# Reading substitutions in a nanobody designed against a PBECR4 domain

The starting design is a nanobody modelled with all three CDR loops resting on a PBECR4 domain-containing protein from Staphylococcaceae. Every structure and effect on binding here is a computed estimate, and none has been measured.

Target sequence: MNKYYIINSLNEIDLQMVVNDYLESFTKERLLIHTTYEKLKEFEIRFSKRDIHHLLGFHKVINKNNHATKTLQSILEGNLTIKEMRKHPNFGEIKNRLLNYNFLHKCFIDKKIKLCVIPKEKNKNPQKLEVVFIDHHNDIRMLLGLKMDCSKKYYVPATMYQMNDSSVYNRTKRTNITSIEWKPY

Starting nanobody: EVQLVESGGGLVQAGDSLRLSCTASGRTFSIILMAWFRQAPGKEREFVSVINWYTGKSDYADSVRGRFSISADSAKNTVYLQMNSLKPEDTAVYYCAVNTKPTKNLLRRPEDYDHWGQGTQVTVSS

A model of the two together, with the target as the first chain:
């Protein structure tokens, strides 16, 4: 029973379906997270319509003069497909992000993420991420990193990628997640 | 998979307005296009209007252009058909339909649509 779009292989990826699914699954409500960390007992995540562009690395394989909004519009209209994207010489840099898109669903739709990292020291946080989710997905380790929005009221998704064994985040203390709740705007 | 429920039909007089609603449920992430078709007794199903679910790009049959307006509210999983200046020839069962297959075109044929509602009757008396 698939309540969201499942990616099983690169050849089956439909970008129109990926972006439709992202908008349906993540952008209609806000996400409220509770943790055991005294200094961040509760925080909110907001997924914007354009966030999927950088999370999947589309900026690496699309004309650098195009805005995220125009690229996503082309995908939603069916004018930009995986076939065109695969022709770009940099496609290999985003392949694993596309194949593991469903890491987002594992974390926040299926609510299977139990731990997060809240980095405290600047010299141990080279990407300057404020909250990090790390877990296995498809036998690889995936990372989703958050940054505070400029409003200082909520967090936004900043990066998602396959994590290597040398990452400093492997050694950073974990915090328990106690609840994951979707709330209306 | 995708279930569609139409509402808002009824009996009205020529020149009146009516607003139809179609609410989607189930695997709504798969919806690319939503369309209205209509069918009068003894006739084939006829295209009325289509909208791309997330972009809002739309198109109309010539017979309704300028009188009917389609819109989508993705937050409510609902598409609307505002029907103004109704005529007796608009009398039909109106069907909501969705296309869940990737496309770059606004599709107008009934066979392009893979899920259908049960229909709502619109009757326009003179």
């Amino acid at each position: 029973m698939n309540k969201y779009y499942i990616i099983n292989s690169l050849n089956e990826i439909d970008l129109q379906m990926v972006v439709n699914d992202y908008l349906e699954s993540f952008t209609k409500e806000r996400l409220l997270i509770h943790t055991t960390y005294e200094k961040l007992k509760e925080f909110e995540i907001r997924f914007s319509k354009r966030d999927i562009h950088h999370l999947l690395g589309f900026h690496k394989v699309i004309n650098k003069n195009n805005h995220a909004t125009k690229t996503l519009q082309s995908i939603l209209e069916g004018n930009l497909t995986i076939k065109e994207m695969r022709k770009h010489p940099n496609f290999g840099e985003i392949k694993n992000r596309l194949l593991n898109y469903n890491f987002l669903h594992k974390c926040f739709i299926d609510k299977k993420i139990k731990l997060c990292v809240i980095p405290k020291e600047k010299n141990k946080n080279p990407q300057k991420l404020e909250v990090v989710f790390i877990d296995h997905h498809n036998d690889i380790r995936m990372l989703l990193g958050l940054k505070m929005d400029c409003s200082k009221k909520y967090y936004v998704p900043a990066t998602m990628y396959q994590m290597n064994d040398s990452s400093v985040y492997n050694r950073t203390k974990r915090t328990n997640i106690t609840s994951i709740e979707w709330k209306p705007y | 998979e995708v279930q569609l429920v139409e509402s808002g039909g009824g009996l009205v007089q020529a020149g009146d307005s009516l607003r139809l609603s179609c609410t989607a449920s189930g695997r709504t992430f798969s919806i690319i296009l939503m369309a209205w078709f209509r069918q009068a007794p003894g006739k084939e199903r006829e295209f009325v209007s289509v909208i791309n679910w997330y972009t809002g790009k739309s198109d109309y049959a010539d017979s309704v252009r300028g009188r009917f307006s389609i819109s989508a509210d993705s937050a409510k999983n609902t598409v609307y058909l505002q029907m103004n200046s109704l005529k007796p020839e608009d009398t039909a069962v109106y069907y909501c339909a969705v296309n869940t297959k990737p496309t770059k075109n606004l599709l107008r044929r009934p066979e392009d649509y893979d899920h259908w509602g049960q229909g709502t009757q619109v009757t326009v008396s003179s």

Numbering is sequential along each chain, with no antibody scheme, and residues are the nanobody's unless labelled as the target's. CDR1 lies across the target's N-terminal loop and the helix carrying target Gln16, Asn20 and Glu24. CDR2 bridges that helix and another around target Leu76, while CDR3 reaches target Asp14, Gln16 and Gly78. Framework Ser74 and Asn77 hydrogen-bond to target Lys28.

Each step alters the baseline, the best design so far.

## Step 1: F29L/I32S

Q: In CDR1, Phe29 rests against target Lys3, Tyr4, Tyr5, Met17, Asp21 and Glu24, and Ile32 against target Gln16. With F29L/I32S, would predicted binding suffer?

A: Yes, badly, and the baseline stays. The model finds no convincing placement. Both substitutions remove nonpolar surface, so either could be responsible.

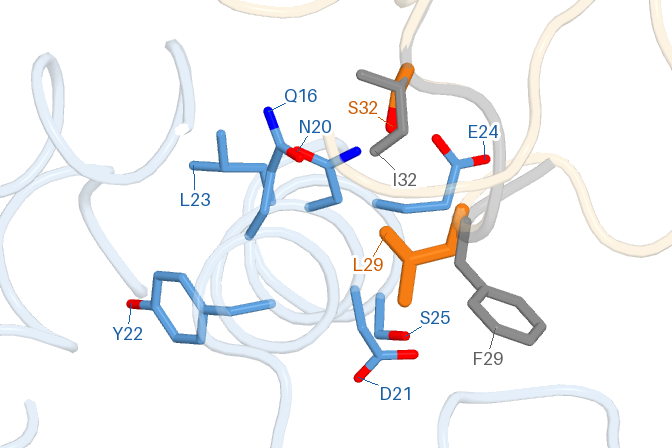
F29L/I32S overlaid on the baseline pose near target Gln16, Asn20, Asp21 and Glu24, with old side chains gray, new ones orange and target residues blue. These views use one predicted model apiece and draw its polar contacts as dashes; only those that persist from model to model count as bonds in the text.

## Step 2: W53R/T103S

Q: Trp53 in CDR2 grazes target Glu24, and the backbone of Thr103 in CDR3 hydrogen-bonds to target Gln16. Does W53R/T103S improve predicted recognition?

A: Yes, greatly, and this becomes the baseline. Arg53 forms a salt bridge with target Glu24, despite the nearby positive charge of target Lys28. Ser103 keeps the backbone bond, and Phe29 gains one to target Asn20. The salt bridge is a plausible cause, though neither substitution is tested alone.

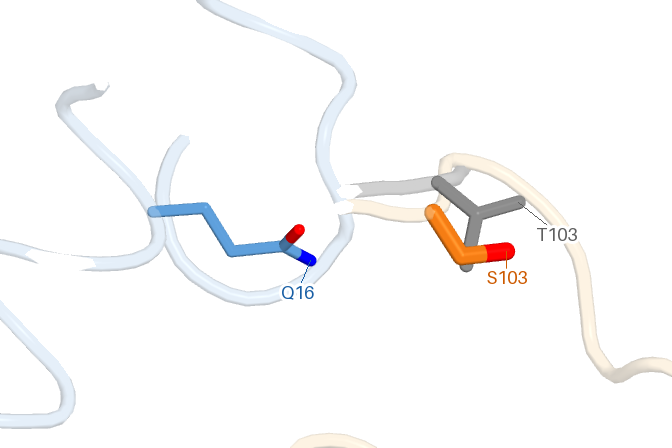
T103S beside target Gln16.

## Step 3: I32L

Q: Ile32 now lies against target Gln16, Met17 and Asn20. Does I32L do anything to modelled binding?

A: Yes, it strengthens it, and Leu32 joins the baseline. Leucine touches the same residues, but branches farther from the backbone and may fit the helix better. Elsewhere, Asn105 gains a backbone bond to target Glu77, and Arg53 is no longer close to target Lys28.

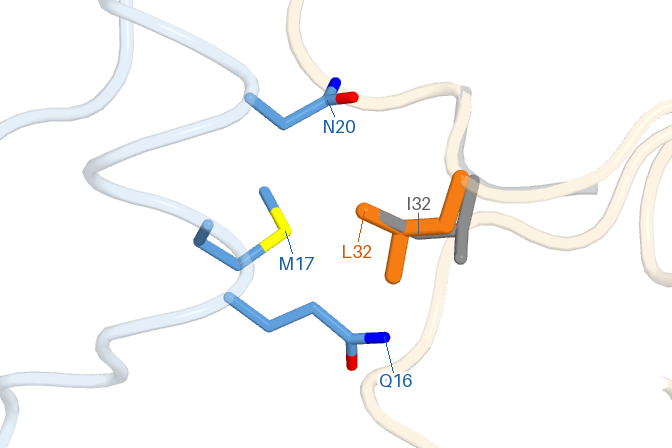
I32L with target Gln16, Met17 and Asn20.

## Step 4: F29H

Q: Phe29 nestles among target Lys3, Tyr4, Tyr5 and Asp21. Compared with the baseline, does F29H improve predicted binding?

A: No, it is on a par, so Phe29 stays. His29 keeps those contacts and adds a hydrogen bond to the target Lys3 backbone, while Asn52 loses its bond to target Leu76. A flat ring seems to serve here even when it is polar.

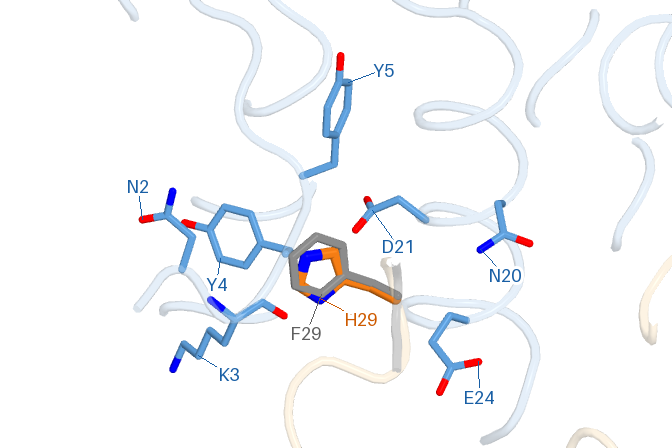
F29H among target Lys3, Tyr4, Tyr5 and Asp21.

## Step 5: N52R/Y54G

Q: In CDR2, Asn52 hydrogen-bonds to the target Leu76 backbone. Tyr54 covers target Asn20 and Leu23 and hydrogen-bonds to target Glu24. Is predicted binding better after N52R/Y54G, or not?

A: It is worse, and neither is kept. Arg52 preserves the backbone bond and reaches target Glu77, but Gly54 only brushes target Leu23 and Leu76. Losing the tyrosine's ring and hydroxyl is the likelier cost.

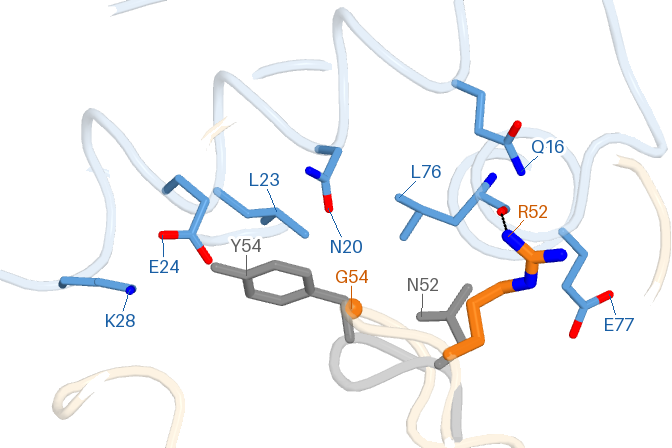
N52R/Y54G near target Asn20, Leu23, Glu24, Leu76 and Glu77.

## Step 6: F29D

Q: Phe29 sits between the target's N-terminal loop and target Asp21. With F29D, is the nanobody predicted to become less sticky?

A: Yes, far less, so the baseline stands. No reliable pose emerges. Aspartate removes the ring and would bring negative charge near target Asp21 and Glu24, and both effects probably hurt.

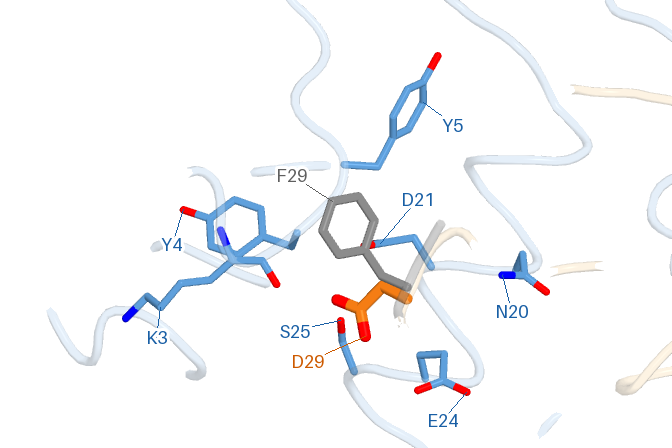
F29D overlaid on the baseline pose near target Tyr4, Asp21 and Glu24.

## Step 7: T28S/R53T

Q: Thr28 in CDR1 hydrogen-bonds to target Glu24, which also forms the salt bridge with Arg53. With T28S/R53T, would modelled binding suffer?

A: Yes, severely, and both are dropped. The model cannot settle on a complex. Serine retains a hydroxyl, whereas threonine cannot replace arginine's charge or reach, so R53T is the stronger suspect.

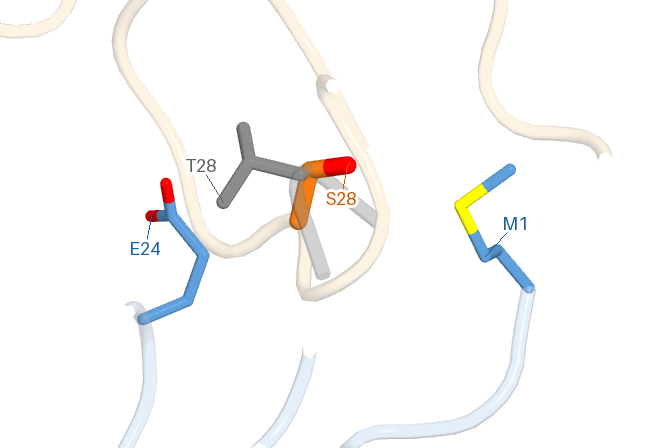
T28S with target Met1 and Glu24.

## Step 8: Y54D

Q: Tyr54 leans on target Asn20, Leu23 and Glu24. Does Y54D improve predicted recognition?

A: No, recognition worsens sharply, and Tyr54 stays. The variant has no dependable pose. A short acid would leave target Leu23 poorly covered and probably repel target Glu24.

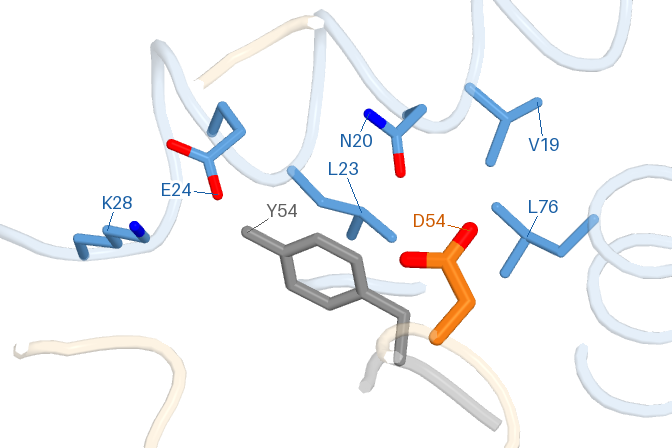
Y54D overlaid on the baseline pose near target Asn20, Leu23 and Glu24.

## Step 9: F29W/L32F

Q: Phe29 meets target Lys3, Tyr4, Tyr5 and Asp21, while Leu32 meets target Gln16, Met17 and Asn20. Does F29W/L32F do anything to predicted binding?

A: Yes, it weakens it, and the baseline holds. Both larger rings keep their neighbours, and Trp29 adds contacts, including a hydrogen bond to the target Asn2 backbone. However, Asn52 and Asn105 lose their bonds to target Leu76 and Glu77. Extra bulk at either position may shift the other loops.

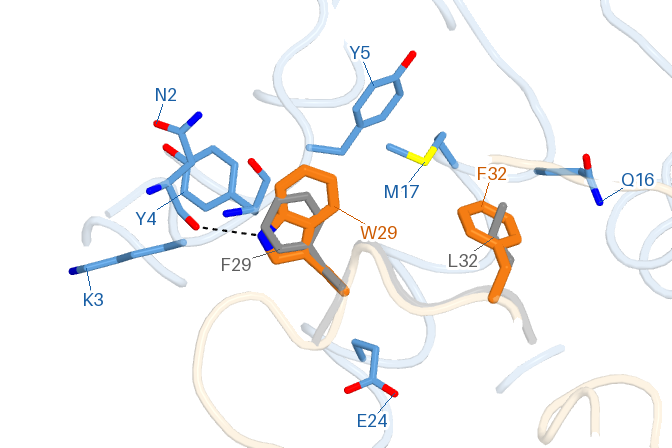
F29W/L32F near target Asn2, Tyr4, Gln16 and Met17.

## Step 10: N105K

Q: Asn105 in CDR3 makes a backbone-to-backbone hydrogen bond with target Glu77. Does N105K improve on the baseline's computed binding?

A: No, the two are about level, and Asn105 remains. Lys105 makes no lasting contact with the target, which suggests that the lost bond matters little.

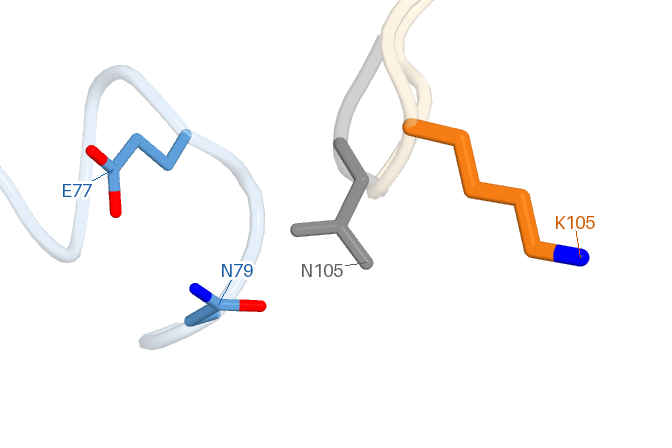
N105K near target Glu77 and Asn79.

## Step 11: R27K/F29R

Q: In CDR1, Arg27 touches target Met1, and Phe29 lies against target Lys3, Tyr4, Tyr5 and Asp21. Is predicted binding better after R27K/F29R, or not?

A: It is much worse, and neither is kept. The model offers no trustworthy placement. Despite the acids nearby, a flexible, charged chain may be a poor replacement for the ring, though R27K could contribute too.

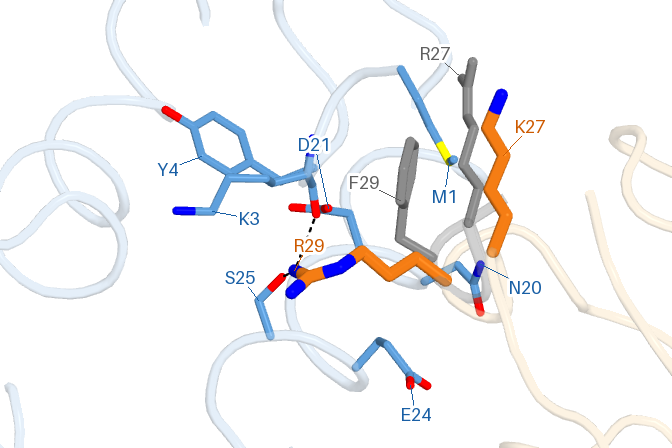
R27K/F29R overlaid on the baseline pose near target Met1, Lys3, Asp21 and Glu24.

## Step 12: F29L

Q: Phe29 still rests on target Lys3, Tyr4, Tyr5 and Asp21. With F29L alone, does the nanobody become less sticky in the model?

A: Yes, far less, so Phe29 stays. No credible pose is found. Since nonpolar leucine loses the pose while histidine holds it, ring shape appears to matter more than greasiness.

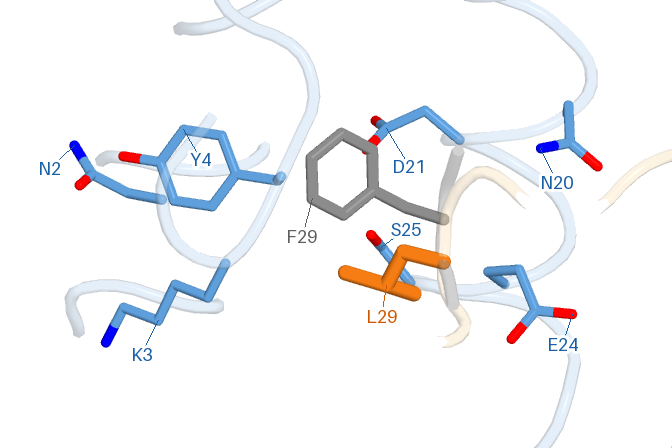
F29L overlaid on the baseline pose near target Lys3, Tyr4 and Asp21.

## Step 13: T100N

Q: Thr100 in CDR3 only skims target Met17. With T100N, would predicted binding suffer?

A: Yes, heavily, and the baseline is unchanged. Asn100 has no steady partner on the target, Asn105 loses its backbone bond, and Arg53 sits near target Lys28. These small changes do not explain so large a drop. Threonine may help shape CDR3.

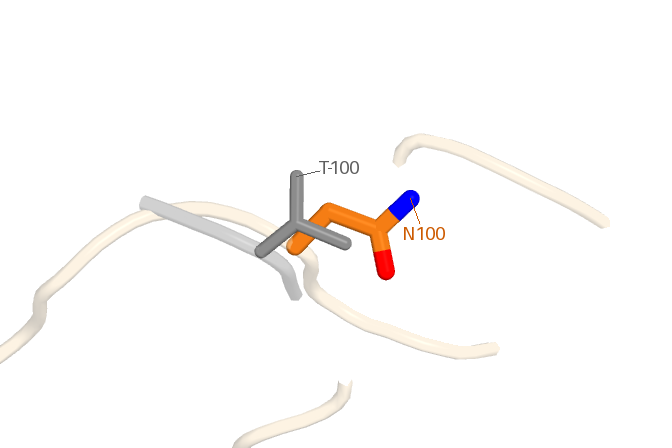
T100N, with no target residue close enough to be drawn.

## Step 14: S30K/N52R

Q: Ser30 in CDR1 lightly touches target Met17 and Asn20, and Asn52 hydrogen-bonds to the target Leu76 backbone. Does S30K/N52R improve predicted recognition?

A: Yes, and this becomes the baseline. Lys30 remains marginal, while Arg52 keeps the bond and, along with Thr55, now contacts target Glu77. Arg27 bonds to the target Asn2 backbone, and Asn105 loses its bond. Added positive charge may suit this acidic surface, but the credit cannot be divided. The result also points to Y54G as the cost in step 5.

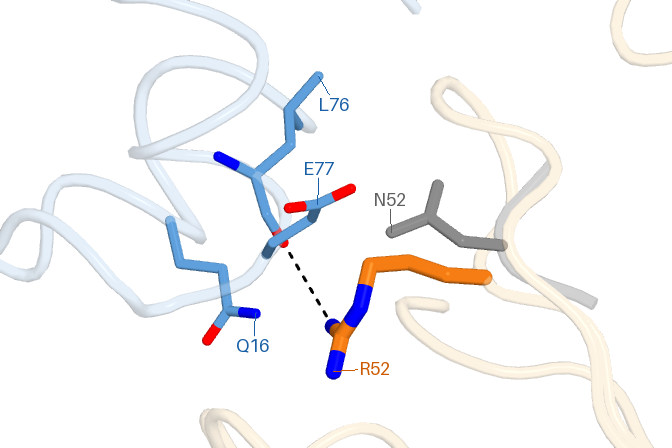
N52R with target Gln16, Leu76 and Glu77.

## Step 15: F29Y/Y54E

Q: Phe29 now touches target Lys3, Tyr4, Tyr5, Met17, Asp21 and Glu24. Tyr54 covers target Asn20 and Leu23 and bonds to target Glu24. Does F29Y/Y54E do anything to modelled binding?

A: Yes, it weakens it, and both are dropped. Tyr29 loses contact with target Met17 and Asp21. Glu54 touches target Leu23 and Leu76 but puts a like charge beside target Glu24. Repulsion would fit step 8, though either substitution may contribute.

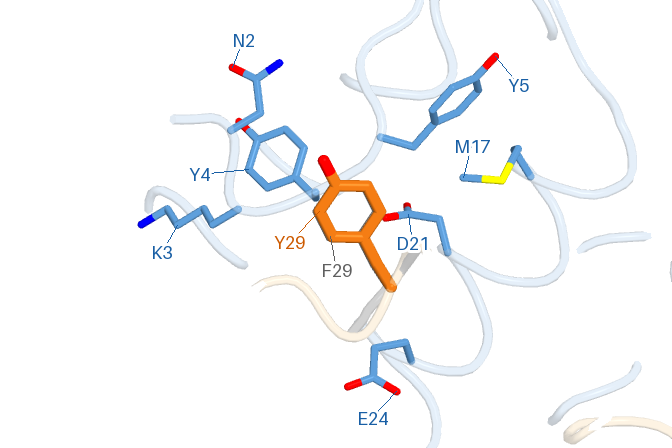
F29Y among target Lys3, Tyr4, Tyr5, Met17, Asp21 and Glu24.

## What the predictions favor

The best design comes from step 14 and carries S30K/I32L/N52R/W53R/T103S. It has a confidently modelled interface and is predicted to bind far better than the start.

Final nanobody: EVQLVESGGGLVQAGDSLRLSCTASGRTFKILLMAWFRQAPGKEREFVSVIRRYTGKSDYADSVRGRFSISADSAKNTVYLQMNSLKPEDTAVYYCAVNTKPSKNLLRRPEDYDHWGQGTQVTVSS

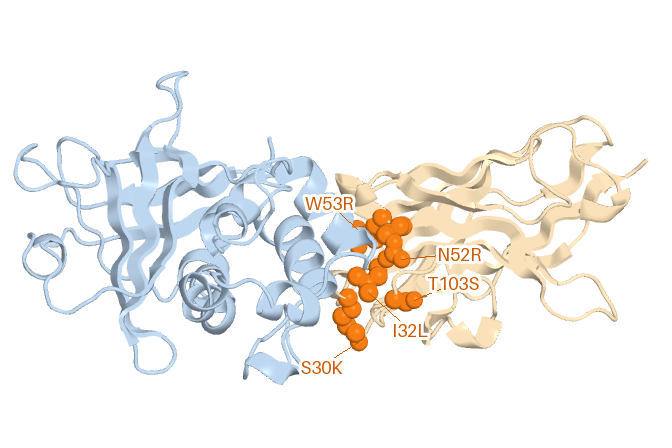
The whole final complex, with the target pale blue, the nanobody pale orange and side chains that differ from the start as orange spheres.

The predictions favor a flat ring at position 29, phenylalanine or histidine, against the target's N-terminal loop. They favor leucine at 32 on the adjoining helix and tyrosine at 54 over target Leu23. Target Glu24 appears to be the polar hub, held by Thr28, Arg53 and Tyr54. Arg52 beside target Glu77 and Lys30 also fit a preference for positive charge, although they and Arg53 arrive only in paired substitutions, and lysine at 105 adds nothing.

The predictions argue against acids at 29 or 54, losing either ring, and enlarging 29 and 32 together. They also favor keeping Thr100, however little it touches the target.